Engineer: The target is a DUF374 domain-containing protein from Armatimonadota: MKNWWRRVRPRVLGGLAAGFIRLLGATFRITTLGEVPVQEPGKGMILCVWHALTLPSAQKHKHKGIWALFSLSKDGELQSKVFQGLGYRVIRGSTGRGGARALVECIRVLKQGDVMAITPDGPRGPDRKVQPGVLVMAQKSGAMLVPLAAAARPCWFAPSWDRYVIPFPFARVVIAYGEQIEIAEDAGEEGISRAHEALQSALESVEEQAWSSLGVKPKRGRA

The starting design is a 63-residue minibinder: MDIKREIFIMRKLFAALEKYESNSDSSDSEDDIDKIYELMDELQDAKNDEELDEILEELEKIQ

Predicted starting complex, target first:
């Protein structure tokens, strides 16, 4: 039996999903809080946003050649097609090793001065907790960490580990930016720990600002 | 599970990776590099301090 459909299905579903997300995103009424980050020439930048807030966030930053990171799974393949349709560039763990090799590739592109979007709580959580990888990525690459959050009204909070946010068509979307965080290449354990707390606090603060501006009490996943 | 400890271990793994990649002429360095990548993957999935201890012990065996 020929498995033709299994080979083409990811492309077809990815194309349809990208088209739908582009149409949905075109309806969003986007405003910003805080200063939109300006990249220092020759210095990479990591846009940090919680996993649950990526859909509205991705619309603001589409078609800018920003790198995003996805797994080699079938779900990662679909997500890659969706984000490529929004003008993102994609890194996959393509060498038969998992996320560690992809993390090294992320450091390489950031050293070249590129911009990357990362979810600090990872694809599996726990919800709203900064994981170590993004801090090491920033330190090793010299890239600036840019905390941001997105909120939407009206929206649906999906029944997922992070209560993934899906804005309704024509929703008001607020993107809040925090101050950039730099981690010195020679930072010791205490310097990294301070950066961890700073990023965690900044992400919490910008999310509170965004939801409060819309008068919405967001739903959260379990930690 | 202590985030400071995860960061410490991840930094040690990156330091080891940089050291072994700079010495890539060694016949054993490819196996060590592969092991370091395996440990980094295990760190990302670690759920308790016991798993962190095991990762650090394995790293110390190859250094």
């Amino acid at each position: 039996m020929k498995n033709w459909w299994r080979r083409v299905r990811p492309r077809v579903l990815g194309g349809l999903a990208a088209g739908f997300i582009r149409l949905l995103g075109a309806t969003f009424r986007i405003t910003t809080l805080g200063e939109v980050p300006v990249q220092e020439p020759g210095k990479g930048m990591i846009l940090c946003v919680w996993h649950a807030l990526t859909l509205p966030s991705a619309q603001k930053h589409k078609h800018k050649g920003i790198w995003a990171l996805f797994s080699l799974s079938k779900d990662g393949e679909l997500q890659s097609k969706v984000f490529q349709g929004l003008g993102y560039r994609v890194i996959r763990g393509s060498t038969g090793r998992g996320g560690a090799r992809a993390l090294v590739e992320c450091i390489r592109v950031l050293k070249q001065g590129d911009v990357m979007a990362i979810t600090p709580d990872g694809p599996r959580g726990p919800d709203r907790k900064v994981q170590p990888g993004v801090l090491v990525m920033a330190q090793k690459s010299g890239a600036m960490l840019v905390p941001l959050a997105a909120a939407a009204r009206p929206c649906w909070f999906a029944p997922s580990w992070d209560r993934y946010v899906i804005p309704f068509p024509f929703a008001r979307v607020v993107i809040a930016y925090g101050e950039q965080i730099e981690i010195a290449e020679d930072a010791g354990e205490e310097g990294i720990s301070r950066a961890h707390e700073a990023l965690q606090s900044a992400l919490e603060s910008v999310e509170e600002q965004a939801w409060s501006s819309l008068g919405v009490k967001p739903k959260r996943g379990r930690a | 599970m202590d985030i400071k400890r995860e960061i410490f271990i991840m930094r040690k793994l990156f330091a080891a990776l940089e050291k072994y990649e700079s010495n890539s002429d060694s016949s054993d360095s490819e196996d060590d590099i592969d092991k370091i990548y395996e440990l980094m993957d295990e760190l990302q999935d670690a759920k308790n301090d016991e798993e962190l201890d095991e990762i650090l012990e394995e790293l110390e065996k190859i250094q």

How does it sit?

Analyst: All structures and binding outcomes here are computed from models, not measured. Residues numbered up to 63 are the binder's, and higher numbers the target's. On binder helix 1, Ile3, Ile7, Met10 and Phe14 cover a largely nonpolar surface including Leu103, Pro132, Val136 and Ile192. Helix 2 lies against Ala100, Arg101 and the glycine-rich loop before them. This design is our first baseline.

Engineer: Does Ile3→Leu + Asp34→Ala retain, exceed or fall short of the baseline's binding?

Analyst: It is predicted to retain it. Leu3 touches Pro132 and His196 as isoleucine does. Ala34 gives up a salt bridge to Arg101, which therefore looks dispensable. Neither substitution is kept.

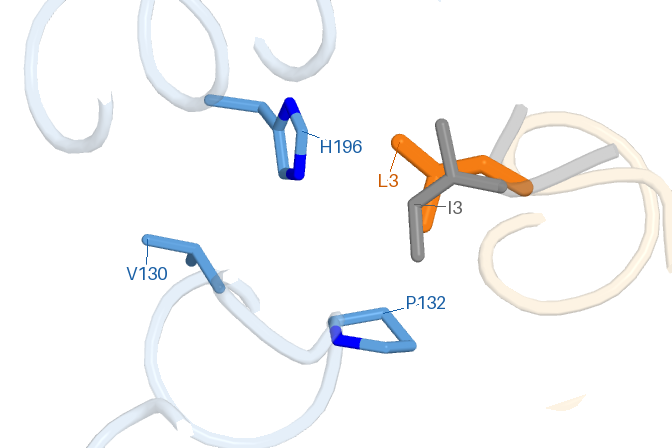
Ile3→Leu near target Pro132 and His196, with the old side chain gray, the new one orange and target residues blue. In every panel, a dashed line is a polar contact in that particular model; the text counts only contacts that most of the models share.

Engineer: Is Arg11→His + Tyr37→Gln a gain in affinity?

Analyst: No, predicted affinity falls. Position 11 trades its hydrogen bond to the Ala187 backbone for one to Gln139. Tyr37 lies against Ala100, Arg101 and Val104, whereas Gln37 sits toward Thr95 and Gly96. The pose shifts, and Ile3 and Glu6 leave Pro132. Either substitution could be responsible.

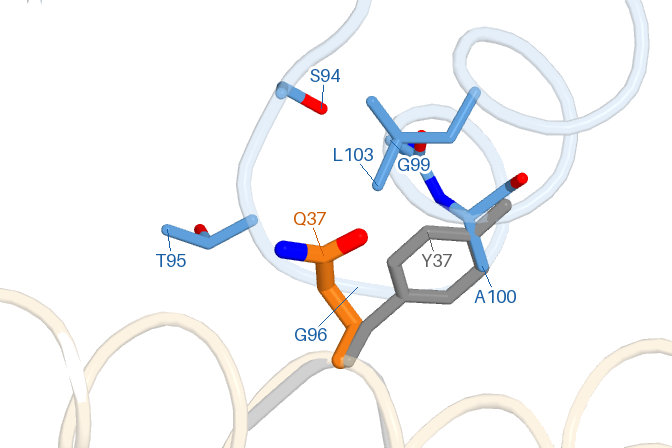
Tyr37→Gln near target Thr95, Gly96 and Ala100, with the old binder laid onto the new pose.

Engineer: Gain, loss or no change from Phe14→Leu + Asp34→Ala?

Analyst: No change is predicted. Leu14 keeps Ile107 and Lys140 but loses the ring's reach to Leu103, Val104 and Val136. Ile7 picks up Val136, perhaps compensating. The Arg101 salt bridge again goes without apparent cost.

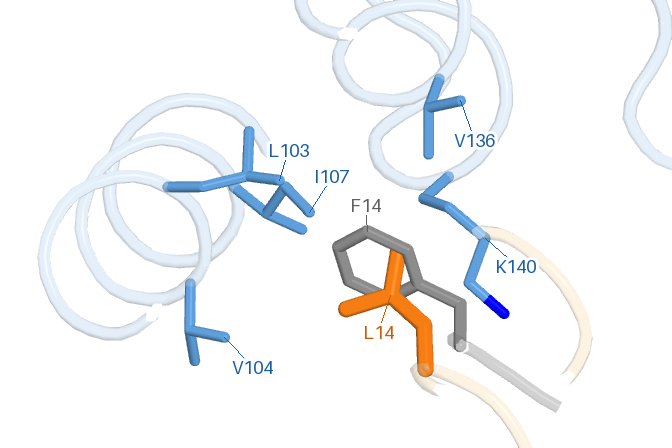
Phe14→Leu among target Leu103, Val104, Ile107, Val136 and Lys140.

Engineer: Suppose Arg11→Lys + Asp41→Phe were introduced. What would happen to binding?

Analyst: It is expected to weaken, and the variant has no reliable placement. In the baseline, Asp41 hydrogen-bonds to the backbone of Gly98, Gly99 and Ala100, which a phenyl ring cannot do. Lysine keeps arginine's charge but may miss Ala187, so both changes are suspect.

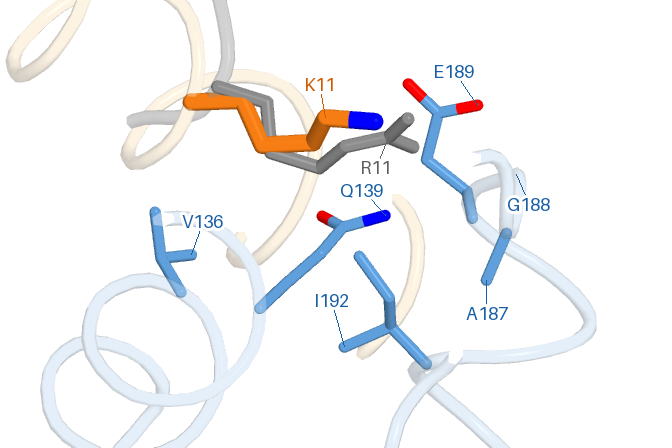
Arg11→Lys near target Gln139, Ala187 and Ile192.

Engineer: Is the Met10→Leu + Leu43→Trp variant a stronger binder than the baseline?

Analyst: Yes, it is modelled as stronger and becomes the baseline. Leu10 keeps Val136 but releases Pro132. On helix 2, Trp43 reaches that proline, where leucine has no steady contact. Aromatic rings stack well on proline, a plausible reason, though the two substitutions are not separated.

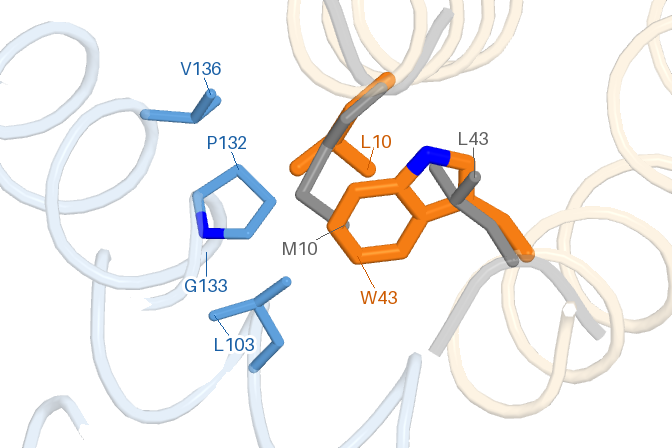
Met10→Leu + Leu43→Trp beside target Pro132 and Val136.

Engineer: In your view, is Met40→Trp + Asp41→Tyr a gain or a loss?

Analyst: Seemingly a large loss of predicted binding, with no trustworthy pose. Met40 rests on Ala100, and Asp41 fits against the adjoining backbone. Two bulky rings may crowd this close approach while also removing the carboxylate.

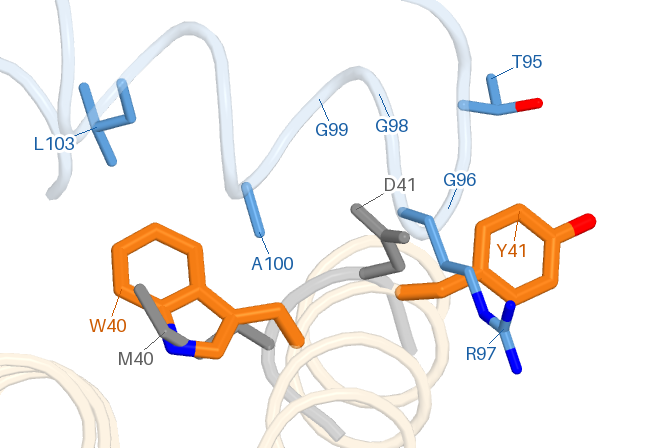
Met40→Trp + Asp41→Tyr beside the target stretch from Thr95 to Ala100.

Engineer: Does Glu6→Ile + Asp41→Ala match, exceed or fall short of the baseline?

Analyst: It falls far short in the prediction, and its position is uncertain. Alanine is too small to crowd the loop, so losing Asp41's hydrogen bonds is a likelier explanation. Replacing Glu6, which touches Pro132, may contribute.

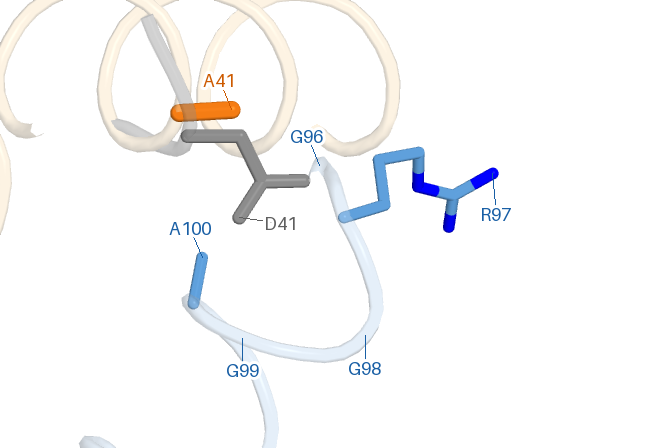
Asp41→Ala beside target Gly98, Gly99 and Ala100.

Engineer: Does Lys4→Ile + Asp28→Glu improve affinity?

Analyst: No, it reduces computed affinity. Position 4 keeps Ser193 but swaps a salt bridge with Glu190 for packing against Glu189. Position 28 has no lasting target contact in either form. These contacts alone do not establish the cause.

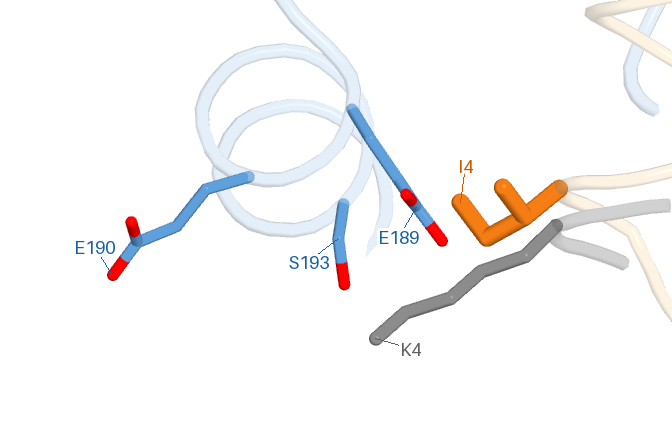
Lys4→Ile near target Glu189, Glu190 and Ser193.

Engineer: Gain, loss or no change from Glu18→Tyr + Asp41→Ile?

Analyst: A large predicted loss, without a dependable pose. Tyrosine cannot reproduce Glu18's salt bridge to Lys140, and isoleucine's side chain cannot hydrogen-bond to the loop. Asp41 is a recurring suspect, although it is not changed alone.

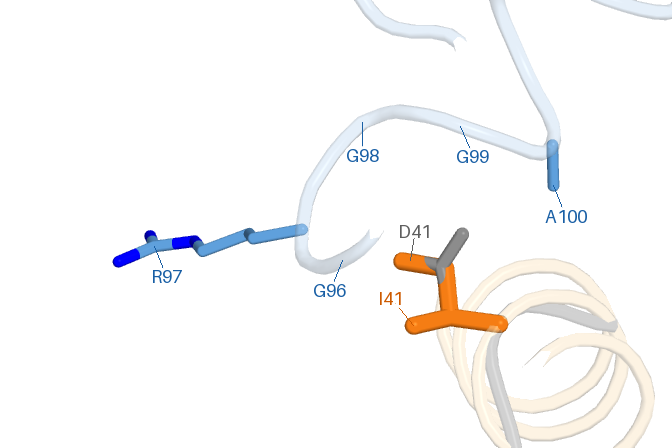
Asp41→Ile near target Gly98, Gly99 and Ala100, with the variant laid onto the earlier design's pose.

Engineer: What would Ile3→Leu + Arg11→Tyr do to binding?

Analyst: It is expected to weaken greatly, and no clear pose emerges. Leu3 is tolerated in an earlier variant, which points toward Tyr11. Arginine lies along Val136 and Ile192 while bonding to the Ala187 backbone, a combination a rigid ring probably cannot copy.

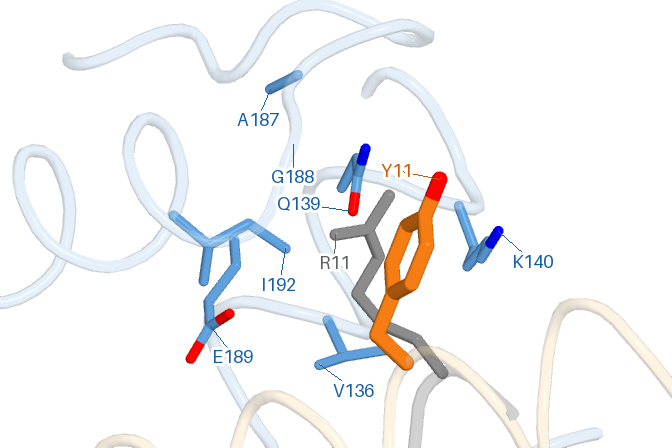
Arg11→Tyr near target Val136, Ala187 and Ile192.

Engineer: Is the Tyr37→Trp + Met40→Phe variant stronger than the baseline?

Analyst: No, it is predicted to be far weaker and cannot be placed reliably. Both original residues touch Ala100. Enlarging them together may push helix 2 away, even with Asp41 intact.

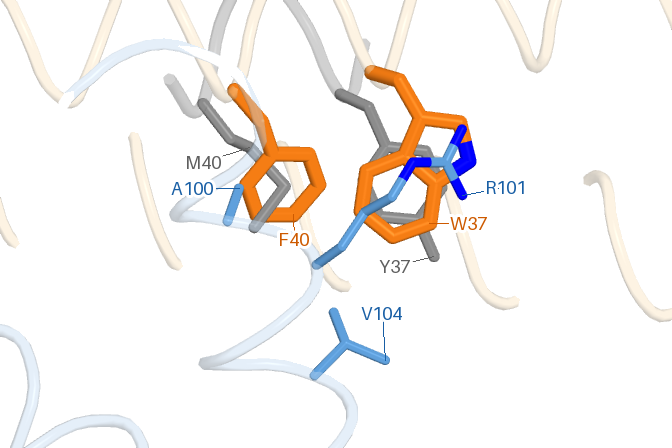
Tyr37→Trp + Met40→Phe beside target Ala100, Arg101 and Val104.

Engineer: Would you call Lys4→Ile + Phe14→Leu a gain or a loss?

Analyst: Seemingly a wash in the model. Ile4 loses the Glu190 salt bridge but meets Glu189, Ile192 and Ser193. Leu14 lets go of Leu103 and Val136, while Leu10 reaches the former and Ile7 the latter. Neighbors may be filling in for the ring.

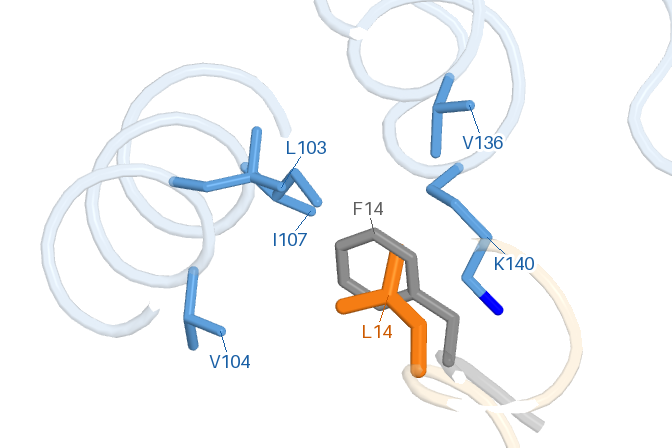
Phe14→Leu near target Leu103, Ile107 and Val136.

Engineer: Does Phe14→Leu + Asp45→Glu retain, exceed or fall short of baseline binding?

Analyst: It retains it, as modelled. The same neighbors cover for Leu14. Asp45 only grazes Arg124 in this baseline, while the longer Glu45 hydrogen-bonds to the Gly96 backbone, with no net benefit for the pair. The baseline stands.

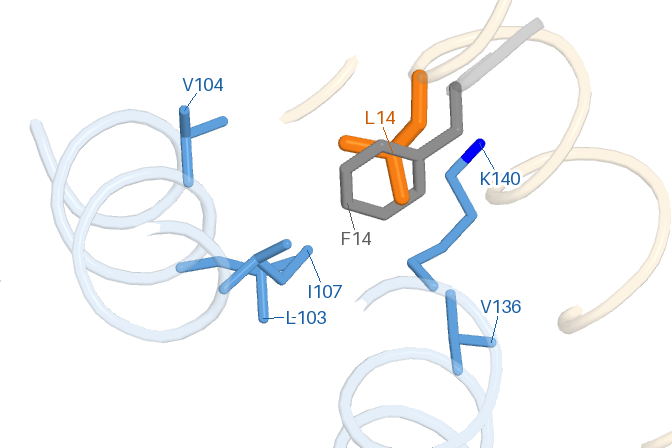
Phe14→Leu with target Leu103, Ile107, Val136 and Lys140.

Engineer: Is Glu6→Gln + Gln44→Phe a gain in affinity?

Analyst: Yes, predicted affinity improves, and both are carried forward. Position 6 stays against Pro132. Gln44 touches only Gly99, whereas Phe44 also covers Ala100 and Leu103. Burying that nonpolar patch plausibly helps, though removing Glu6's charge or a new bond from Asp45 to the Gly96 backbone could too.

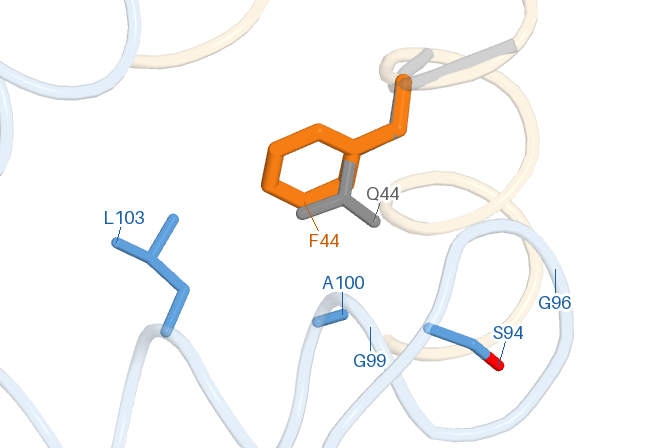
Gln44→Phe beside target Gly99, Ala100 and Leu103.

Engineer: Gain, loss or no change from Asp28→Glu + Asp45→Ala?

Analyst: No computed change, so neither is kept. Position 28 still makes no steady contact. Ala45 forfeits both the Gly96 hydrogen bond and a salt bridge to Arg124, suggesting these add little, perhaps because water competes for them.

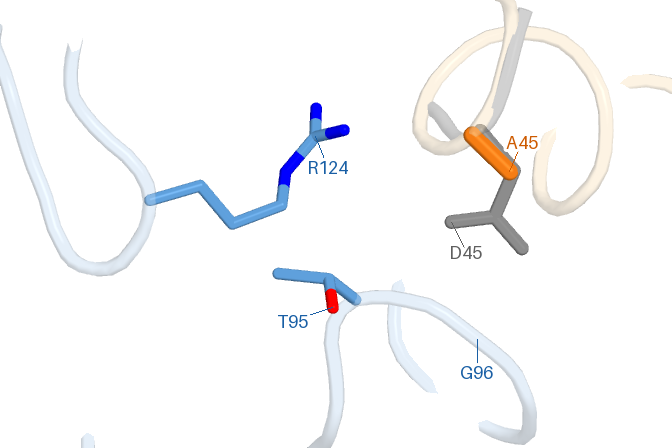
Asp45→Ala near target Gly96 and Arg124.

Engineer: Suppose Lys4→Ile + Ile7→Val were introduced. What then?

Analyst: Binding is expected to improve, and both are kept. Ile4 exchanges the Glu190 salt bridge for contact with Glu189 and Ile192. Val7 holds Pro132 and Ile192 and adds Leu135 and Val136. Ile3 gains Gln131 and Phe8 gains Gly188 and Ile192, though Arg11 leaves Ile192. Since Ile4 also appears in a weaker and an unchanged variant, the smaller valine may be what lets helix 1 settle, but it is not tested alone.

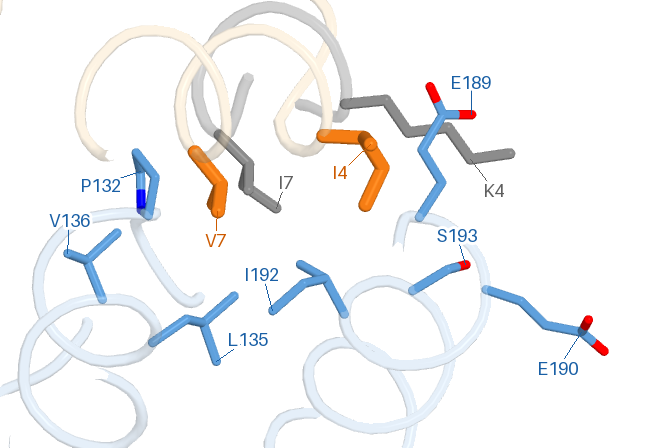
Lys4→Ile + Ile7→Val among target Pro132, Leu135, Val136, Glu189 and Ile192.

Engineer: Which design is best overall?

Analyst: The one carrying Lys4→Ile + Glu6→Gln + Ile7→Val + Met10→Leu + Leu43→Trp + Gln44→Phe. It is predicted to bind far better than the start, with a confidently modelled interface. Its sequence is: MDIIRQVFILRKLFAALEKYESNSDSSDSEDDIDKIYELMDEWFDAKNDEELDEILEELEKIQ

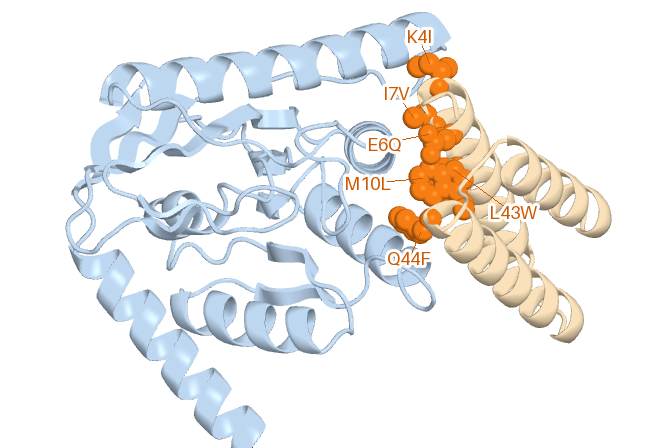
The final complex, with the target pale blue, the binder pale orange and side chains that differ from the start as orange spheres.

Engineer: What does this target want from a binder?

Analyst: The predictions favor broad nonpolar packing, held in place by hydrogen bonds to the target's backbone. On helix 1, that means aliphatic side chains at 3, 4, 7 and 10 across the surface around Pro132, Val136 and Ile192, with Ile4 favored alongside Val7. Either phenylalanine or leucine serves at 14. On helix 2, they favor aromatics at 43, against Pro132, and 44, against Ala100 and Leu103.

They also favor keeping Arg11 for the Ala187 backbone and Asp41 for Gly98 to Ala100, where a small carboxylate suits the exposed amides at the start of a helix. Every variant replacing either fares worse, though always with a second substitution. The salt bridges from 34 and 45 look optional, while Glu18's is unresolved. Tyr37 and Met40 are safest left alone, and added bulk at those positions, facing Ala100, is best avoided.